The starting design was a nanobody (VHH) that sat with all three CDR loops against a largely helical patch near the C-terminus of its target, the archaeal DNA-binding protein MA_4116.

Target sequence: MIAMSNMDDELEEIRKRRLAEIQRQQAQQQPSDVQAAYQQEQARAEMEAQKQAILRQILTPEARERLTTLKMSRPALGEQLEMQLISLAQSGRLKAQIDDEQLKTLLMRMQPKKRKTSITRV

Starting nanobody sequence: EVQLVESGGGLVQPGGSLTLSCAASGSPYGFLYMAWYRQAPGKKRELVAGINFFDITDYMDSVKGRFTISRDNAKNSVYLQMNSLRAEDTAVYYCAASKGLTPNGLYWGQGTLVTVSS

Predicted complex (target, then binder):
Amino acid sequence: MIAMSNMDDELEEIRKRRLAEIQRQQAQQQPSDVQAAYQQEQARAEMEAQKQAILRQILTPEARERLTTLKMSRPALGEQLEMQLISLAQSGRLKAQIDDEQLKTLLMRMQPKKRKTSITRV
Amino acid sequence: EVQLVESGGGLVQPGGSLTLSCAASGSPYGFLYMAWYRQAPGKKRELVAGINFFDITDYMDSVKGRFTISRDNAKNSVYLQMNSLRAEDTAVYYCAASKGLTPNGLYWGQGTLVTVSS
């Protein structure tokens, strides 16, 4: 399909001011840029839903609440902890859910003493 | 600087026992995974036993029931109790540690020789 799609503007026609159909075919972005962005957002949402499903499977409800609270108050630390837990789950070595006490203990190990709550500002 | 220091290797007769120790330093928050690997002459280094912060352990099949890994988080240390030793357990044993819960990004010790011979 070489030059035939370039029937823009044969002499007798001046309909749409389309410059040249050929000009769009190869270098032109897909008319579905909005569609591609939508699909990209859907893939992100699906990936996040997958992560949350794994976390629900490996954490008790109380531990999950703690992780959620941590991600809101300290996003970087929460993401780091989440990544560690997902990695552990994917290794296939977990035999029981991680409870809140275990998660608390790990969190304290991953950061300075937080009993000094004034340190968590800014 | 991360340092892993092994000790406890030596010569032992078949059926004997040894305890390997490894102390880790140089990470302010310690390590979440520690393990023992071994390498016999002419062979690839292989995992013997690993343990993470949640006490999840992994053992190679040939050592299950004979070897026990344990950890002391306060001392950043891991131990390998080796019982019923066999000639095929002869190898250089290496301590390994990760800052994560799984064996990614391992730091390594210098190794300690274990020889099982009559």

All structures were modelled, and every statement about binding rests on computation rather than measurement. Residues are numbered sequentially along each chain, not by an antibody scheme.

In CDR1, Tyr29 and Phe31 made backbone hydrogen bonds to target Arg109, which also bonded to framework Asn76. Tyr29 lay along target Met110, Gln111 and Pro112, and Leu32 met target Leu106. In CDR2, Phe53, Phe54 and Ile56 covered a surface that included target Leu88, Leu94, Ile98 and Leu106, while Asp58 formed a salt bridge with target Arg93. In CDR3, Leu101 made a backbone hydrogen bond to target Gln84, and Thr102 hydrogen-bonded to target Ser87.

## Round 1: G100S

G100S left predicted affinity essentially unchanged. Gly100 in CDR3 only grazed target Gln84, and serine did no more, its short polar side chain adding no hydrogen bond to the target. The starting design remained the current lead.

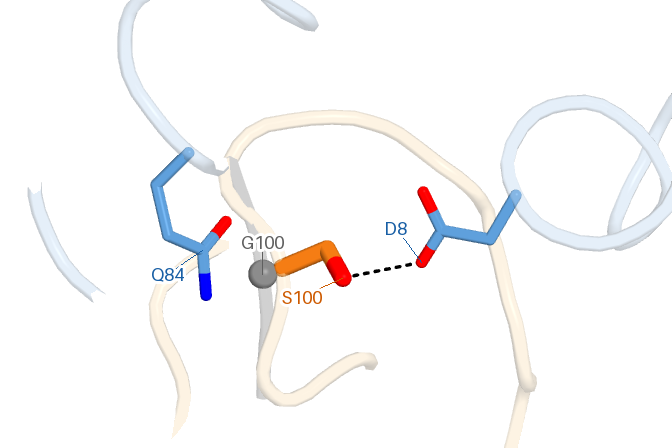
G100S near target Asp8 and Gln84, with the old binder laid onto the new pose, the old side chain in gray, the new one in orange and target residues in blue. Each close-up shows one of several predicted models, with close polar atoms joined by dashes; the discussion ignores those that don't recur across predictions.

## Round 2: Y29S

With Y29S, predicted affinity decreased. Tyr29 in CDR1 had rested on target Met110, Gln111 and Pro112, where a helix gives way to a loop, and serine is too small to cover the same surface. The variant could not be placed reliably, however, so the cause remained uncertain. The mutation was dropped.

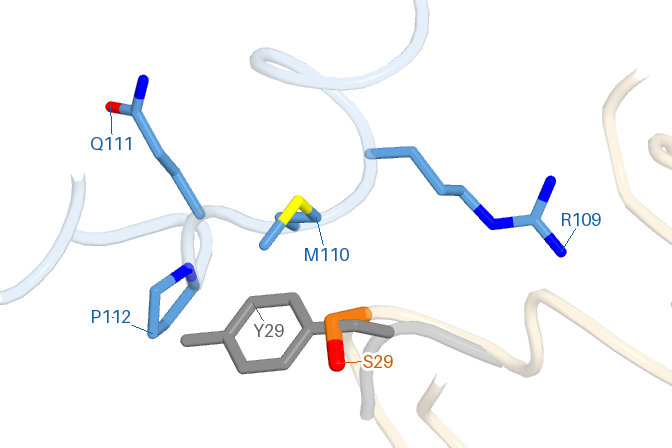
Y29S beside target Arg109, Met110, Gln111 and Pro112.

## Round 3: F31I

F31I increased predicted affinity and became the current lead. Ile31 kept the backbone hydrogen bond to target Arg109, and the differences appeared elsewhere in CDR1. Binder Gly30 gained a backbone-to-backbone hydrogen bond with that arginine and binder Leu32 now pressed against it, while Tyr29 lost contact with target Met110. The smaller, branched side chain may have helped indirectly, by letting the loop settle around the arginine.

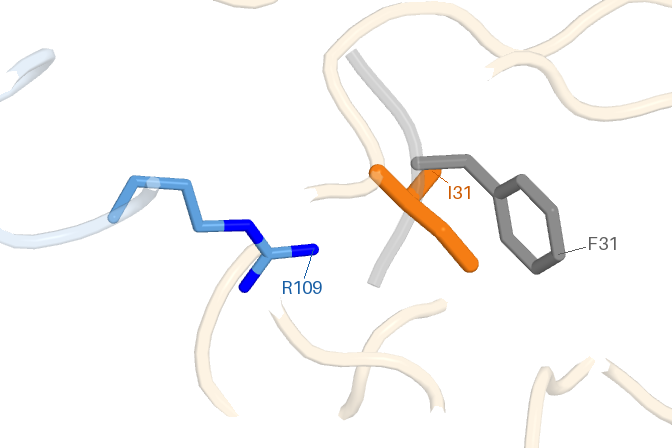
F31I with target Arg109.

## Round 4: T102V

Predicted affinity fell sharply with T102V, which was discarded. Thr102 in CDR3 had hydrogen-bonded to target Ser87. Valine has nearly the same shape but carries a methyl in place of the hydroxyl, so it may have given up that bond without reaching any compensating contact. No dependable pose emerged to confirm this.

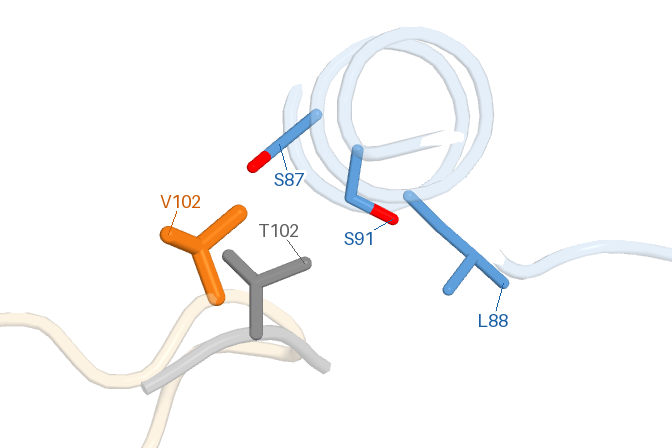
T102V laid onto the earlier design's pose, near target Ser87, Leu88 and Ser91.

## Round 5: N52L

N52L caused a large decrease in predicted affinity and was not kept. Asn52 in CDR2 had only brushed target Leu88, and the variant had no well-defined binding mode. So slight a contact does not explain the loss; the asparagine may instead have supported the shape of its own loop.

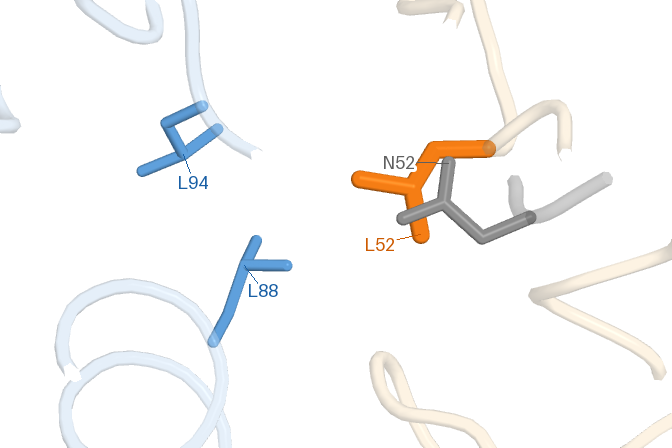
N52L near target Leu88 and Leu94.

## Round 6: F53I/F54L

The pair F53I/F54L raised predicted affinity and was carried forward with F31I. In CDR2, Ile53 retained the phenylalanine's contacts with target Leu106 and Arg109 but lost target Thr105. Leu54 stayed on target Ile98 and exchanged target Leu88 for Gln102. Smaller aliphatic side chains may have fitted this helical surface better than adjacent aromatic rings, although neither mutation was tested alone.

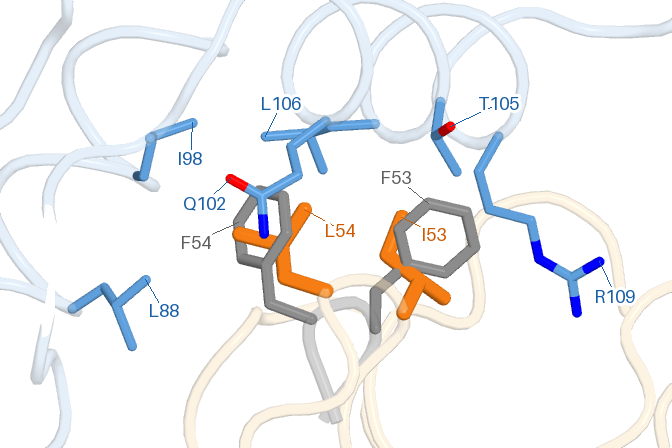
F53I/F54L among target Leu88, Ile98, Gln102, Thr105, Leu106 and Arg109.

## Round 7: Y29S/I56V

Predicted affinity held steady with Y29S/I56V, and the current lead was retained. Ser29 lost the tyrosine's packing on target Met110, Gln111 and Pro112, whereas Val56 preserved the isoleucine's contacts with target Leu88 and Arg93. Binder Leu32 also moved off target Gln84. Since Y29S had been costly in round 2, either the intervening mutations had made the tyrosine less important or I56V offset its loss.

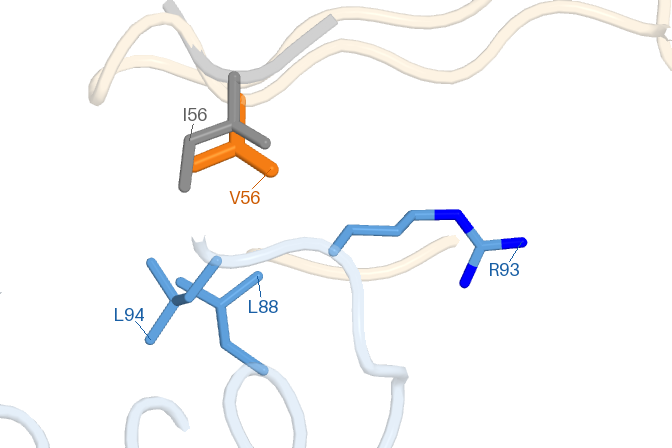
I56V beside target Leu88, Arg93 and Leu94.

## Round 8: L101H

L101H greatly reduced predicted affinity and was rejected. Besides its backbone hydrogen bond to target Gln84, Leu101 in CDR3 had nestled against that residue and target Leu88 and Leu106. A flat, polar imidazole was probably a poor match for those leucines, though the variant's position on the target was unresolved.

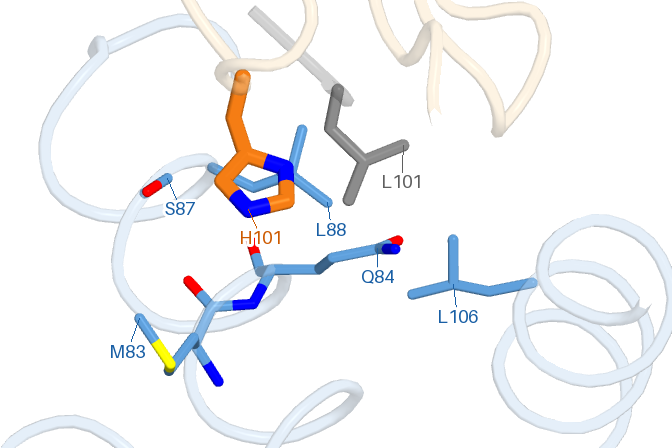
L101H among target Met83, Gln84, Ser87, Leu88 and Leu106.

## Round 9: D58Q/G100T

D58Q/G100T made no appreciable difference to predicted affinity, and neither mutation was kept. In CDR2, the salt bridge from Asp58 to target Arg93 gave way to simple packing by glutamine. In CDR3, Thr100 rested against target Gln84, which glycine had scarcely reached. Both changes may have been minor, or a loss at one site may have cancelled a gain at the other.

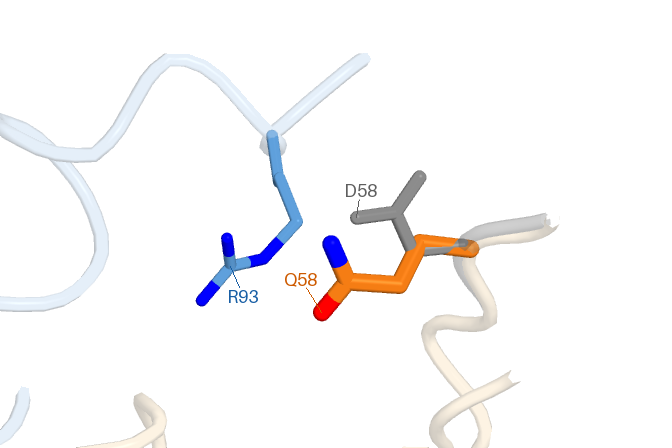
D58Q with target Arg93.

## Round 10: T102L

With T102L, predicted affinity stayed about level, so the current lead stood. Thr102 had bonded to target Ser87 and touched target Leu88. Leucine lost the hydrogen bond but spread across target Ser87, Leu88, Ser91 and Arg93, while binder Leu32 lost contact with target Gln84. The broader packing plausibly made up for the missing hydroxyl in a way that the shorter valine could not.

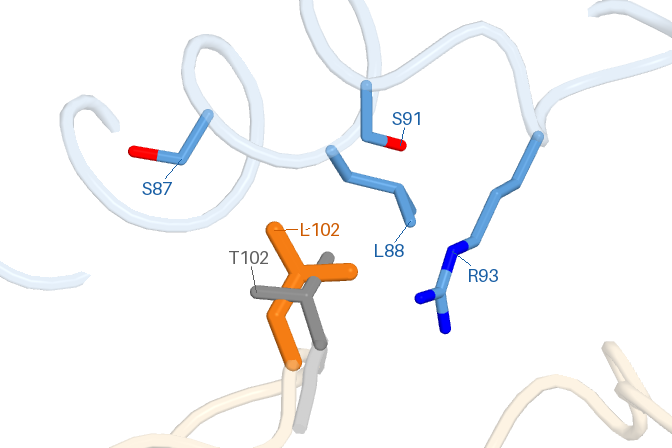
T102L beside target Ser87, Leu88, Ser91 and Arg93.

## Round 11: I56L/D58Y

A steep decrease in predicted affinity followed I56L/D58Y, and the pair was set aside. Leu56 stayed on target Leu88 but traded target Arg93 for Leu94, and Tyr58 made only a glancing contact with the arginine in place of the salt bridge. Loosening both CDR2 contacts with target Arg93 may have caused the decrease, but the share of each mutation is unknown.

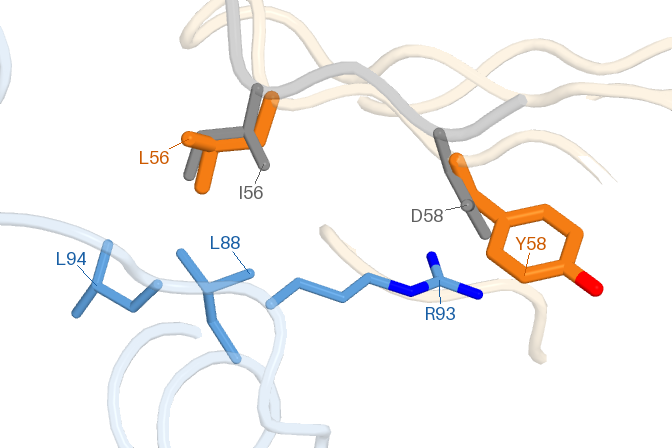
I56L/D58Y near target Leu88, Arg93 and Leu94.

## Round 12: T102P

T102P lowered predicted affinity substantially and was not adopted. Thr102 had engaged target Ser87 and Leu88, whereas the variant could not be positioned with confidence. Proline has neither threonine's hydroxyl nor leucine's reach, and its ring restricts the backbone, which may have distorted CDR3.

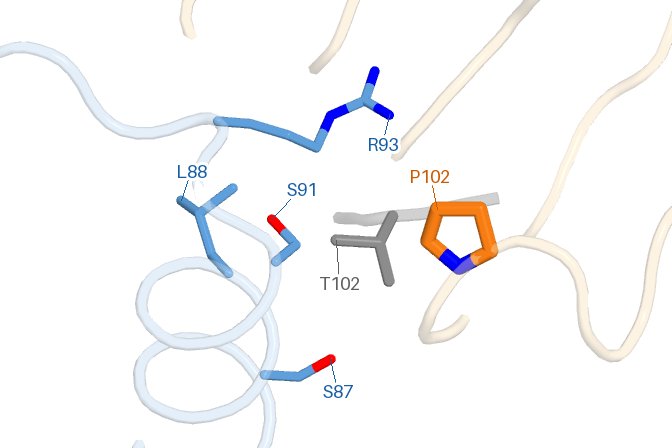
T102P laid onto the earlier design's pose, with target Ser87, Leu88, Ser91 and Arg93.

## Round 13: G100S/L101H

Predicted affinity dropped far below that of the current lead with G100S/L101H, which was discarded. No reliable pose showed what became of the contacts between binder Leu101 and target Gln84, Leu88 and Leu106. G100S alone had been neutral in the starting design and L101H alone very damaging, so the histidine was the likelier cause.

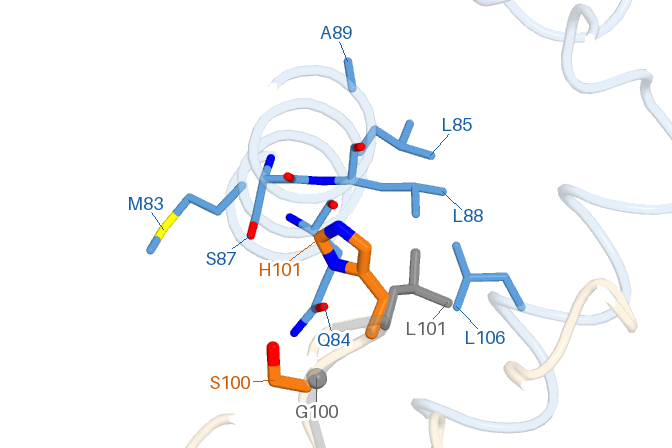
G100S/L101H laid onto the earlier design's pose, with target residues including Gln84, Ser87, Leu88 and Leu106.

## Round 14: G100N

G100N brought an increase in predicted affinity and joined F31I/F53I/F54L in the current lead. Where glycine had only skimmed target Gln84, Asn100 both packed against it and formed a hydrogen bond. Side-chain amides pair well because each can donate and accept. Asparagine apparently had the reach and geometry for a bond that neither serine nor threonine had made.

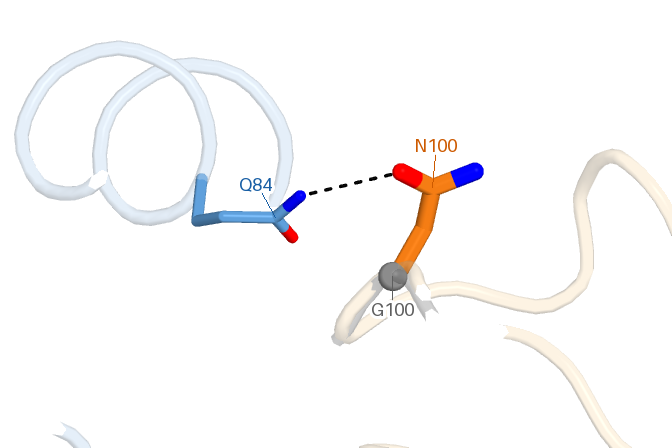
G100N with target Gln84.

## Round 15: P103D

P103D decreased predicted affinity and was not retained. Pro103 in CDR3 had lain against target Arg93, and aspartate formed a salt bridge with it instead. The arginine already had an acidic partner in binder Asp58, so another may have added too little to repay the loss of proline's packing and rigidity.

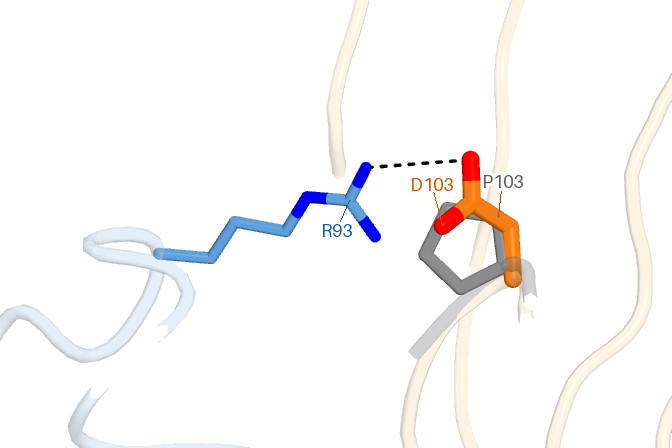
P103D with target Arg93.

## Round 16: I56R

I56R produced a large fall in predicted affinity, and isoleucine was kept. Ile56 in CDR2 had contacted target Leu88 and Arg93, but arginine lost both and met target Leu94 instead. A long, positively charged side chain was probably ill suited to a site between a leucine and another arginine.

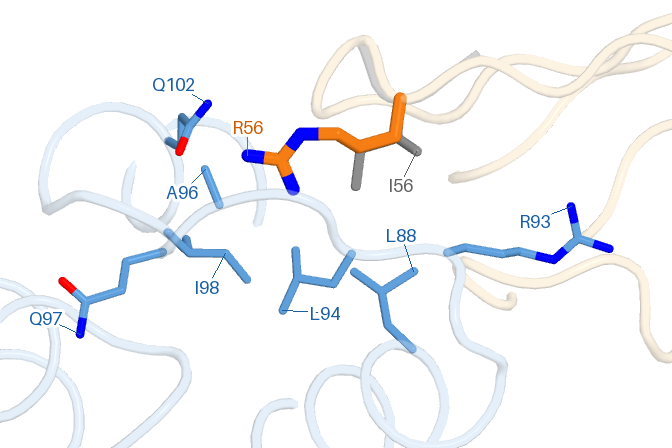
I56R with target residues including Leu88, Arg93, Leu94 and Ile98.

## Round 17: L32Y

Predicted affinity decreased severely with L32Y, which was rejected. Leu32 in CDR1 had occupied a central position, touching target Gln84, Leu106, Arg109 and Met110. Tyrosine's larger ring and hydroxyl may not have fitted this space, although the modelled complex was too uncertain to show a clash.

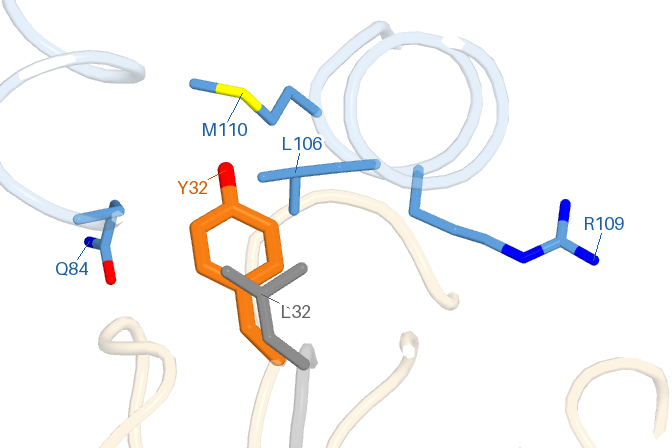
L32Y among target Gln84, Leu106, Arg109 and Met110.

## Round 18: D58E

D58E had little effect on predicted affinity and did not displace the current lead. Glutamate preserved the salt bridge from CDR2 to target Arg93. The flexibility of both partners presumably absorbed the extra methylene group.

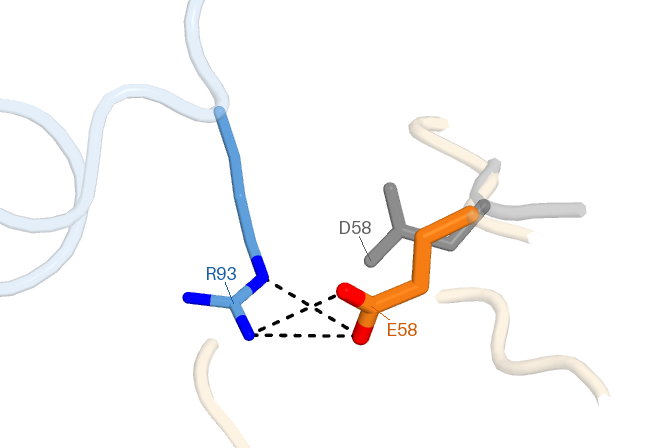
D58E with target Arg93.

## Round 19: I53Q/K99S

I53Q/K99S cut predicted affinity sharply and was not carried forward. Ile53 in CDR2 had sat against target Leu106 and Arg109, while Lys99 in CDR3 had hardly reached target Gln84. Loss of hydrophobic packing at binder position 53 is a plausible cause, but the variant had no trustworthy pose and the mutations were not separated.

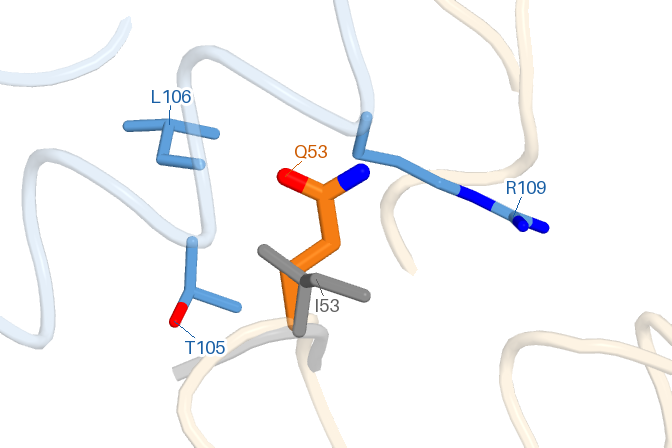
I53Q laid onto the earlier design's pose, near target Thr105, Leu106 and Arg109.

## The final design

The best design overall came from round 14 and carried F31I/F53I/F54L/G100N. Its predicted affinity was far higher than that of the starting design, and its interface was modelled with moderate confidence.

Final nanobody sequence: EVQLVESGGGLVQPGGSLTLSCAASGSPYGILYMAWYRQAPGKKRELVAGINILDITDYMDSVKGRFTISRDNAKNSVYLQMNSLRAEDTAVYYCAASKNLTPNGLYWGQGTLVTVSS

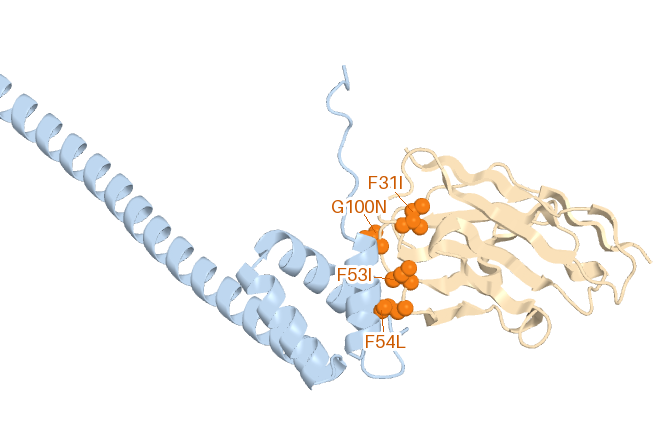
The whole final complex, with the target in pale blue, the binder in pale orange and the side chains that differ from the start as orange spheres.

## What the target asks of a binder

The predictions favored medium-sized aliphatic side chains over the hydrophobic surface formed by target Leu88, Ile98 and Leu106. Binder Leu32, Ile53, Leu54, Ile56 and Leu101 carried this part of the interface, with the pair at positions 53 and 54 preferred to phenylalanines.

Around that surface, the models favored specific partners for the target's polar residues. Target Arg109 was held by backbone hydrogen bonds involving CDR1, with isoleucine preferred at binder position 31, and by framework Asn73 and Asn76. Target Gln84 was best served by asparagine at binder position 100. Target Arg93 was met by binder Ile56 and Pro103 and by either acidic residue at position 58, although glutamine there was tolerated alongside G100T. Binder position 102 accepted threonine or leucine, and its hydrogen bond to target Ser87 was absent from the final model. Binder Tyr29 mattered in the starting design but could later become serine in combination with I56V.

The predictions disfavored polar, charged or bulky replacements in the binder's hydrophobic contacts (L101H, I56R and L32Y), as well as valine or proline at position 102 and the pairs I56L/D58Y and I53Q/K99S. They also argued for keeping binder Pro103 and Asn52: a new salt bridge did not guarantee higher predicted affinity, and a residue with little target contact was not necessarily free to change.